The target is an EF-hand domain-containing protein from the bacterium Ruegeria arenilitoris, a family named for a helix-loop-helix motif that often binds calcium. Its sequence is: MAFGKDGPLIKRSIKELLEKAGLEDDGLLDESEFIKILMHASAQRFGMAIELFFGATGIAKKYESQRLSIEHFAEGYYERMNCDDALNPFLSHDWRSIDTTIAMDRHIKESRQIRRRPRQS

The binder is a nanobody, numbered sequentially along the chain shown, and it starts as: QVQLVESGGGLVQAGGSLRLACIASGRTSDIKATAWFRQAPGKEREFVAAIRGVGGRTYYGESVKGRFTISRDNAKNTVYLQMNRLKPEDTAVYFCAAVLTPIYDLSDPSNYDFWGQGTQVTVSS

Structure prediction before any mutation:
């Protein structure tokens, strides 16, 4: 299932999860621009978009927020990707110019390297 | 839409401490970041510290790292700046600022829409 074709599906899935979490979103998930940012931040990976959502709800729970906001996504993204704020798509009006595949690929490689001894080059 | 009032400024001897407070009112739940800036006579406004509304990540100017601590009390809508080991070069008017939209560069004063009137901090030798 291609992520780019699944925009309506990811929106519906996240809305159901938001309702189960008992959080208000103040219309955030109804903003098409936000959904595009989320798809971009996940590097078009459906599972990653869901993981970013769970990260954001965890942030909201930790700080006892009543509303899920774009800042919860910004903080969750920071925790997962360990990126500079300038490279955080949830903190930039010019988010389209951020190449989120670089952070995603580095994150995946670092997870693999933690399980293995460094190679001699 | 947001009003900011600073307090806690004053005169202190070098090596001493002060705690500034920035009390917010109005649309305080919409604040995405709060920061302290300072301006000494004849100098440009300098970034001191900032705290994000969510996550509580803190950011510091190079000249104050390790000496100043920014913190937040959400119940009081107040952001504090604890200033320790004060030096005469810390003498300035300290301003609280807030922004209601997400921004990545918290150190740029042009990114903040709401400002307090400032509080004077004077550090004597």
């Amino acid at each position: 299932m291609a992520f780019g074709k699944d925009g309506p599906l990811i929106k519906r899935s996240i809305k159901e999860l938001l309702e189960k979490a008992g959080l208000e979103d103040d219309g955030l998930l109804d903003e098409s621009e936000f959904i595009k940012i989320l798809m971009h931040a996940s590097a078009q990976r459906f599972g990653m978009a869901i993981e970013l959502f769970f990260g954001a709800t965890g942030i909201a729970k930790k700080y006892e927020s009543q509303r899920l906001s774009i800042e919860h996504f910004a903080e969750g993204y920071y925790e997962r990707m360990n990126c500079d704020d300038a490279l955080n798509p949830f903190l930039s009006h010019d988010w389209r110019s951020i190449d989120t595949t670089i952070a995603m690929d580095r994150h995946i490689k670092e997870s693999r390297q933690i399980r293995r001894r460094p190679r001699q080059s | 839409q947001v009003q900011l009032v600073e307090s806690g400024g004053g005169l202190v001897q070098a090596g001493g401490s002060l705690r500034l407070a920035c009390i917010a009112s109005g649309r305080t739940s919409d604040i995405k970041a709060t920061a302290w800036f300072r301006q000494a006579p004849g100098k440009e406004r300098e970034f001191v510290a900032a705290i994000r509304g969510v996550g509580g990540r803190t950011y510091y100017g190079e000249s104050v790292k390790g000496r100043f601590t920014i913190s937040r009390d959400n119940a009081k809508n107040t952001v504090y700046l604890q200033m320790n080991r004060l030096k005469p070069e810390d003498t300035a008017v300290y301003f609280c600022a807030a922004v209601l939209t997400p921004i990545y560069d918290l150190s740029d004063p042009s990114n903040y829409d709401f400002w307090g009137q400032g509080t004077q901090v004077t550090v004597s030798s």

Every structure and every outcome below is computed by a model; nothing has been measured at the bench.

The site on the target is mostly helical. Acidic residues (E71, E75, D85) sit among greasy and aromatic ones (I59, Y63, I70, Y78, F90, L91), with S65, R67, S92 and H93 in nearby loops. In the starting model, the binder's CDR1 places K32 against E71. In CDR2, R52 and R57 form salt bridges with D85, and R57 forms another with E75. V54 lies against E71 and H72, the backbone of G55 hydrogen-bonds to Y63, and Y59 hydrogen-bonds to D85. In CDR3, P102 rests on I70 and L91, and Y104 on D85 and A86. Each trial mutates the reference, the best design so far.

Trial 1 is I103->Q, in CDR3. The isoleucine only grazes the target's L91. The mutation leaves the binder a stronger binder, by prediction, and becomes the reference. Q103 still only grazes L91, so contacts explain little; perhaps a polar side chain is more at ease than a greasy one where contact is this thin.

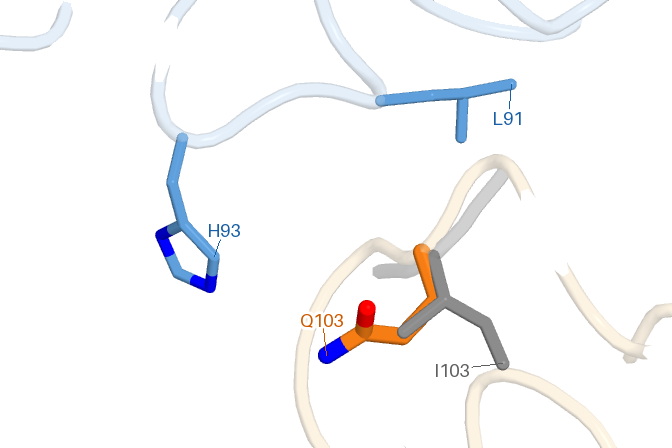
I103->Q in close-up, with the old side chain in gray, the new one in orange, and the target's L91 and H93 in blue. Throughout, dashed lines are the polar contacts of just the one model drawn; the text follows the consensus of the predictions, so the two can differ.

Trial 2 combines three CDR2 mutations: R52->K, V54->I and Y59->F. R52 bridges to D85 and lies on L91, V54 touches E71 and H72, and Y59 hydrogen-bonds to D85. The binder with all three should bind the target far less avidly than the reference, which stays. The model cannot place this variant reliably, so its contacts can't be read. One possible factor is that phenylalanine lacks the hydroxyl tyrosine can use in a hydrogen bond, but the three changes can't be separated.

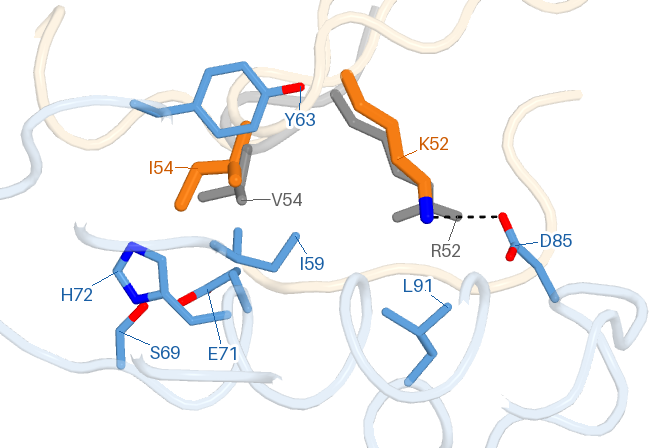
R52->K and V54->I in close-up, with the target's I59, Y63, S69, E71, H72, D85 and L91.

Trial 3 is Q103->W, where the glutamine just brushes L91. The substitution is predicted to reduce affinity for the target, so the reference stays. W103 now lies against H93, yet that extra contact doesn't pay; a large aromatic may simply be too bulky here.

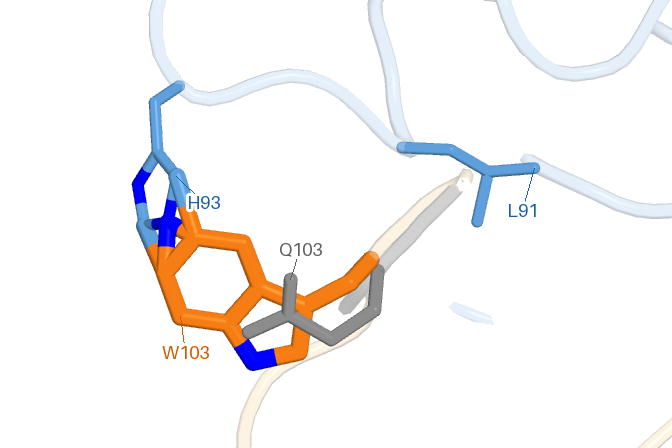
Q103->W in close-up, with the target's L91 and H93.

Trial 4 is P102->T, also in CDR3, where the proline rests on L91. The model says this mutation strengthens the interface with the target, and it joins the reference. T102 keeps L91 and adds a hydrogen bond to E71, which proline's side chain cannot form. That probably outweighs two losses: R57's salt bridge with E75 gives way to simple packing, and a backbone hydrogen bond between Y104 and L91 disappears.

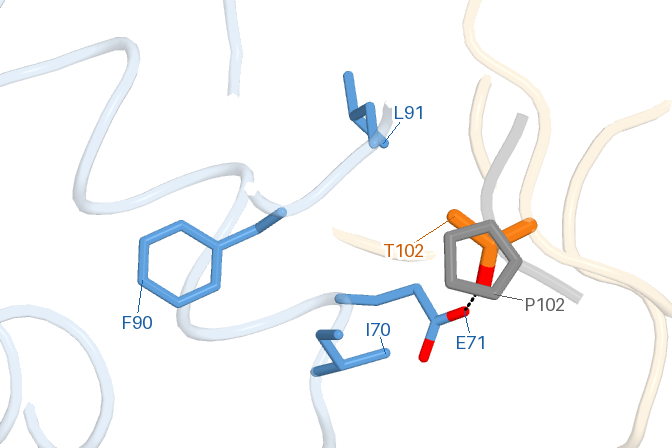
P102->T in close-up, with the target's I70, E71, F90 and L91.

Trial 5 combines G55->F, R57->Y and Q103->L. The backbone of G55 hydrogen-bonds to Y63, R57 bridges to D85 and packs on E75 and Y78, and Q103 grazes L91. As a result of the three together, predicted affinity decreases, and the reference stays. The binder settles in a different pose. F55 spreads over I59, Y63, E71, H72 and E75; Y57 hydrogen-bonds to E75 and also touches E71, A74 and L91; L103 touches nothing steadily. Losing arginine's charge opposite D85 may contribute, but no single mutation can be blamed.

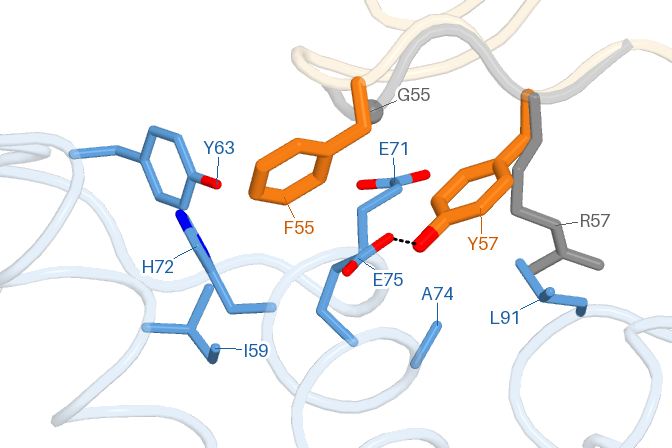
G55->F and R57->Y in close-up, with the old binder laid onto the new pose, and the target's I59, Y63, E71, H72, A74, E75 and L91.

Trial 6 is K32->I, in CDR1. The lysine packs on E71 and forms a salt bridge with it. Now, when it comes to this mutation, predicted binding stays about where it was, and the reference keeps K32. I32 still packs on E71 but loses the salt bridge, while R57 regains its own with E75. One charge pair may offset the other.

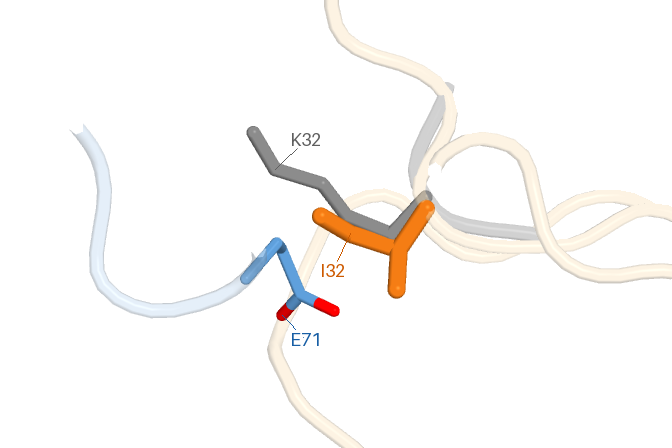
K32->I in close-up, with the target's E71.

Trial 7 combines G55->N, T102->K and Q103->L. G55 offers its backbone to Y63, T102 hydrogen-bonds to E71 and rests on L91, and Q103 grazes L91. Together they leave the binder a much weaker binder, the model predicts, and the reference stays. The placement is too uncertain to show what the new residues do, so the contacts give no explanation.

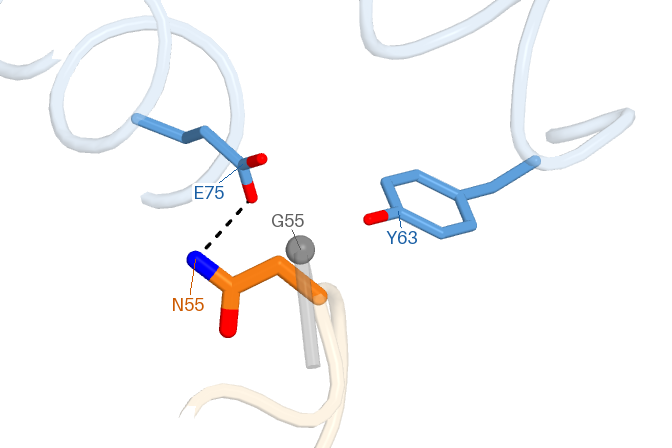
G55->N in close-up, with the target's Y63 and E75.

Trial 8 combines K32->I, G53->R and V54->I. K32 bridges to E71, G53 has no steady contact, and V54 packs on E71 and H72. The binder with all three should bind the target more avidly than the reference, and takes its place. I54 keeps both neighbors and reaches Y63, R53 only skims Y63, I32 packs on E71, and R57 again bridges to E75. The larger greasy side chain at 54 may help, but the trial doesn't isolate it; K32->I made little difference alone.

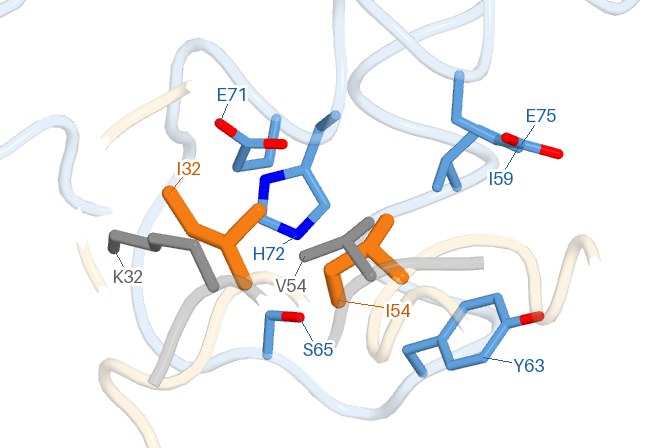
K32->I and V54->I in close-up, with the target's I59, Y63, S65, E71, H72 and E75.

Trial 9 combines I32->F, G55->Q and Y59->R. I32 packs on E71, the backbone of G55 hydrogen-bonds to Y63, and Y59 both packs on and hydrogen-bonds to D85. This triple substitution is predicted to reduce affinity sharply, and the reference stays. F32 adds L91, and Q55 packs on Y63 and E75 without the backbone hydrogen bond, but R59 loses steady contact. R52 gains a salt bridge with E75 and leaves L91, while T102 swaps E71 for the backbone of F90. Losing tyrosine's contacts with D85 may be part of the cost.

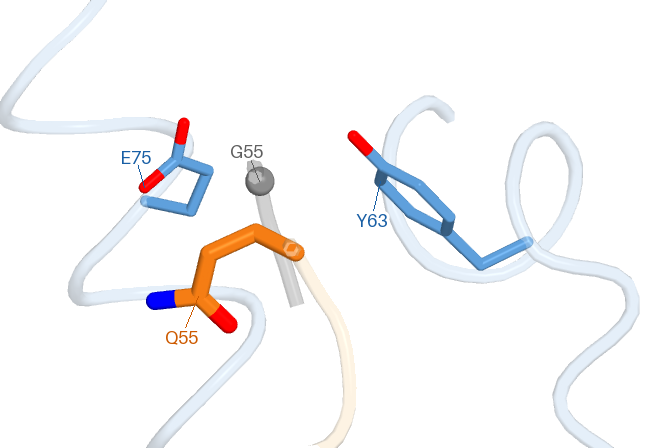
G55->Q in close-up, with the target's Y63 and E75.

Trial 10 is I54->N, where the isoleucine packs on Y63, E71 and H72. The model says the mutation greatly weakens the interface with the target, so the reference stays. N54 packs only on I59. A polar side chain is probably a poor replacement for a greasy one here.

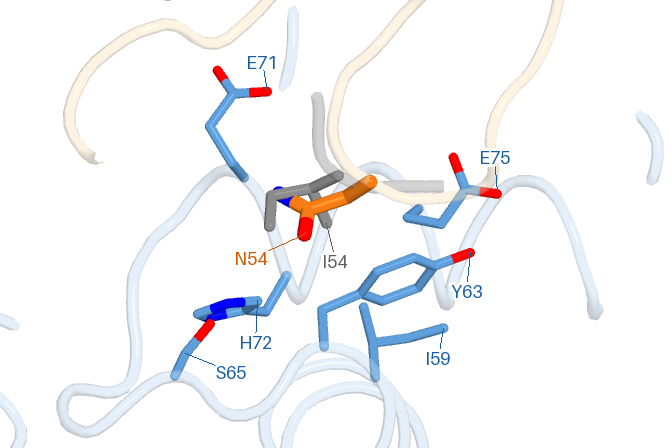
I54->N in close-up, with the target's I59, Y63, S65, E71, H72 and E75.

Trial 11 is R52->N, which replaces the arginine that bridges to D85 and packs on L91. As a result, predicted affinity decreases by a large margin, and the reference stays. N52 has no steady contact and the pose shifts. Y59 loses D85, R57 leaves Y78, and R27 comes near the like-charged R67; R53's new hydrogen bonds, to S65 and the backbone of Y63, don't compensate. Asparagine has no charge to offer D85, the likeliest reason.

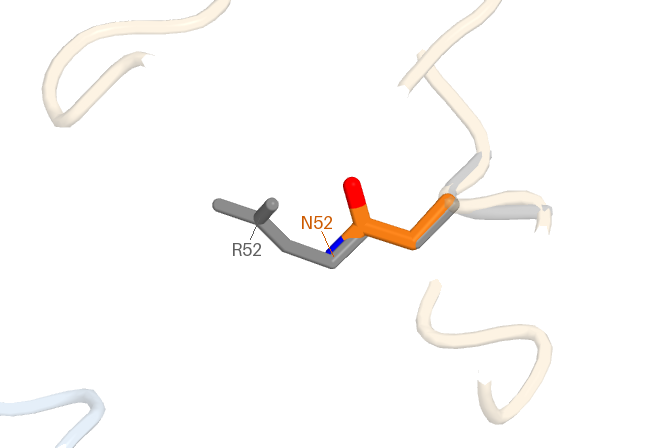
R52->N in close-up, with the old binder laid onto the new pose and no target residue close enough to be drawn.

Trial 12 is G55->D, at the glycine whose backbone hydrogen-bonds to Y63. Now, when it comes to this mutation, predicted binding gets much worse, and the reference stays. No reliable placement emerges, but a negative charge close to E75 is plausibly unwelcome.

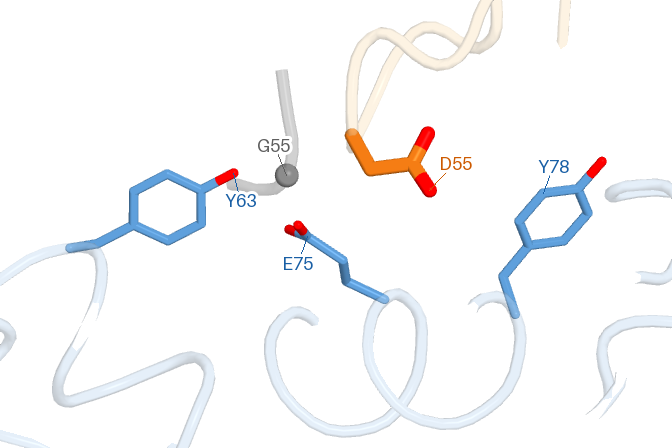
G55->D in close-up, with the target's Y63, E75 and Y78.

Trial 13 is G55->T, at the same glycine. It leaves the binder a far weaker binder, by prediction, and the reference stays. T55 packs on Y63 and E75 but the backbone hydrogen bond is gone, and R52's new salt bridge with E71 doesn't make up for it. The added side chain may be too large for this spot.

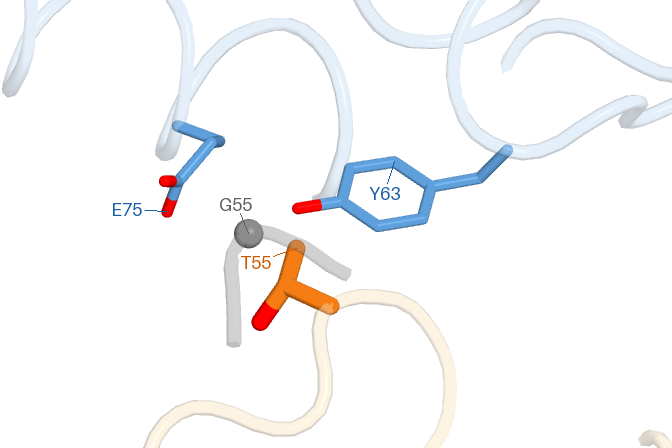
G55->T in close-up, with the target's Y63 and E75.

Trial 14 is I32->L, where the isoleucine packs on E71. The binder with L32 should bind the target less avidly than the reference, which stays. L32 packs on E71 too, so the contacts don't explain the drop.

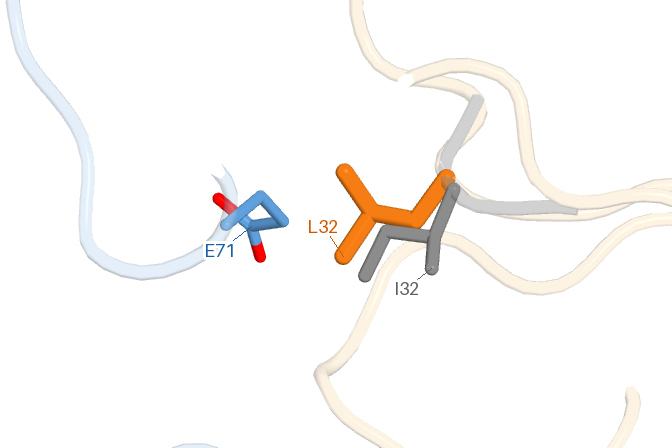
I32->L in close-up, with the target's E71.

Trial 15 is G55->V, again replacing the glycine that hydrogen-bonds to Y63 through its backbone. The substitution is predicted to reduce affinity for the target, and the reference stays. Here the backbone hydrogen bond survives, V55 packs on Y63 and E75, and R52 gains a salt bridge with E71, but I54 loses Y63. So the hydrogen bond alone isn't enough; side-chain bulk at 55 seems to carry its own cost.

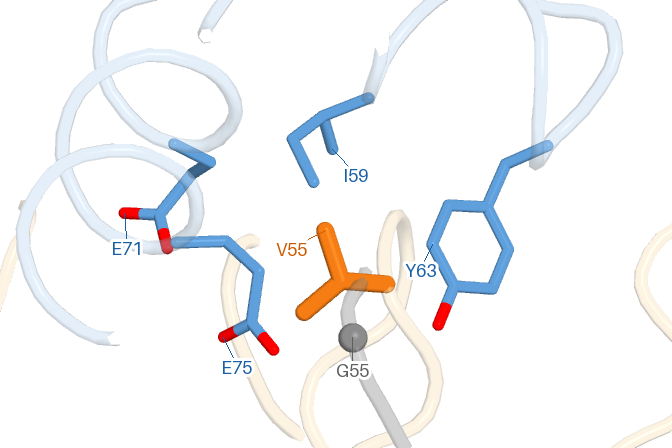
G55->V in close-up, with the target's I59, Y63, E71 and E75.

Trial 16 combines I54->V, L100->G and T102->F. I54 packs on Y63, E71 and H72, L100 has no steady contact, and T102 hydrogen-bonds to E71 and rests on L91. The model says the trio greatly weakens the interface with the target, and the reference stays. V54 keeps its neighbors and G100 touches nothing. F102 packs on I70, E71 and L91 but cannot form the side-chain hydrogen bond. R52 also loses its salt bridge with D85, and Y104 moves from D85 and A86 to H93. The lost polar contacts may matter, though the mutations can't be told apart.

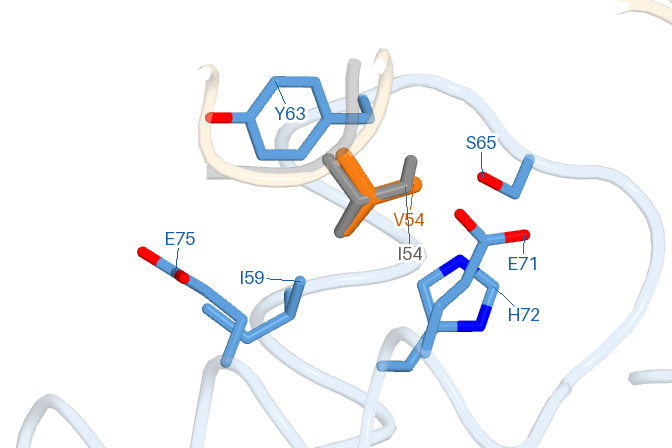
I54->V in close-up, with the target's I59, Y63, S65, E71, H72 and E75.

Trial 17 is G55->L, at the glycine once more. As a result, predicted affinity decreases by a large margin, and the reference stays. The variant has no dependable placement, though leucine's bulk is a plausible cause.

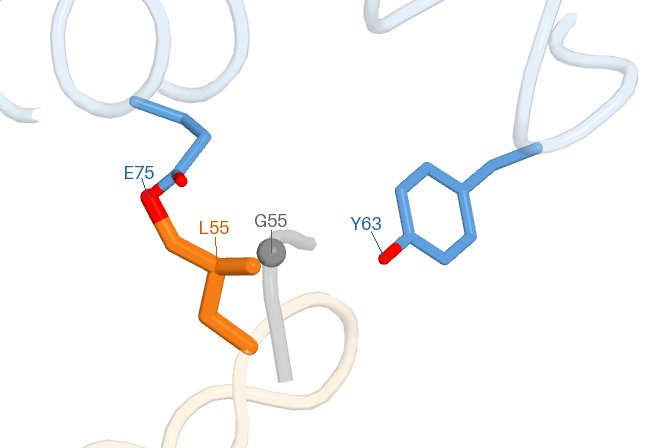
G55->L in close-up, with the target's Y63 and E75.

Trial 18 combines I32->K, L100->E and D105->S. I32 packs on E71, while L100 and D105 have no steady contact. Now, when it comes to this trio, predicted binding gets worse, and the reference stays. K32 packs on E71 and bridges to it, and E100 and S105 still touch nothing steadily, so the contacts don't explain the decline.

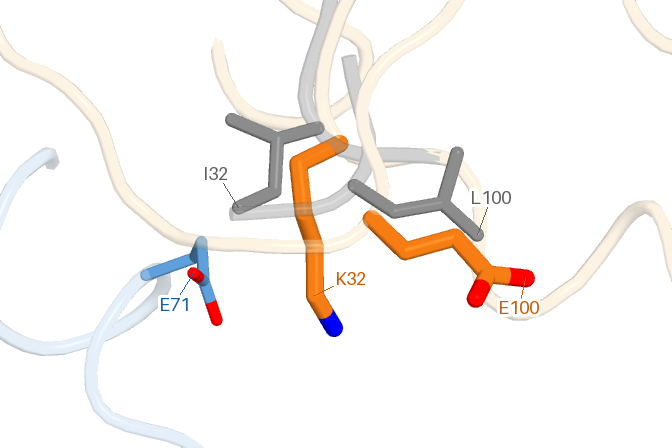
I32->K and L100->E in close-up, with the target's E71.

The best design overall is therefore the one from trial 8, carrying K32->I, G53->R, V54->I, P102->T and I103->Q. It is predicted to bind far better than the start, with moderate confidence in its interface. Its sequence is: QVQLVESGGGLVQAGGSLRLACIASGRTSDIIATAWFRQAPGKEREFVAAIRRIGGRTYYGESVKGRFTISRDNAKNTVYLQMNRLKPEDTAVYFCAAVLTTQYDLSDPSNYDFWGQGTQVTVSS

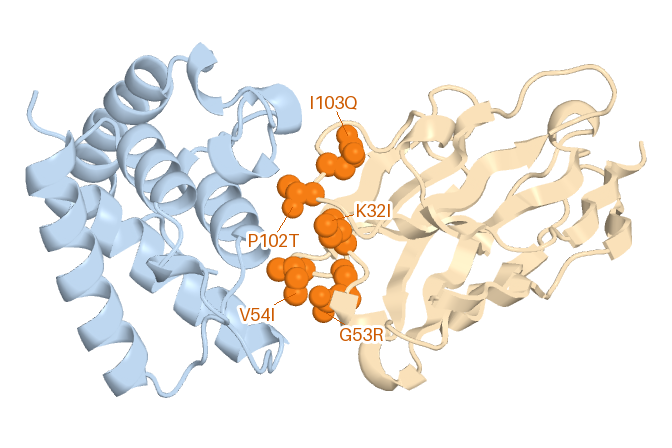
The whole final complex, with the target in pale blue, the binder in pale orange, and the side chains that differ from the start as orange spheres.

What do the predictions favor against this target? Its acidic residues call for positive charge from CDR2. R52 pairs with D85, and R57 with both D85 and E75. Replacing R52 with asparagine is costly; lysine there and tyrosine at 57 fail only in combinations, so the case against them is weaker. Y59 also serves D85, and both variants that replace it do badly, again alongside other changes.

Position 55 favors glycine. Every side chain tried there does worse, whether polar, charged or greasy, and even valine, which keeps the backbone hydrogen bond to Y63. Next door, position 54 wants a greasy side chain against Y63, E71 and H72. Asparagine fails alone; isoleucine's edge over valine is likely but not isolated.

In CDR3, position 102 favors a small residue that can hydrogen-bond to E71 while resting on L91, and threonine beats proline on its own. Lysine and phenylalanine there appear only in losing combinations. Position 103 favors glutamine over isoleucine or tryptophan, so filling that edge with bulk is best avoided. At position 32, beside E71, isoleucine and lysine come out about even in the one direct comparison, while leucine is worse for no visible reason.

The broader lesson is that more contact is not always better: several variants touch more of the target and are still predicted to bind it less well.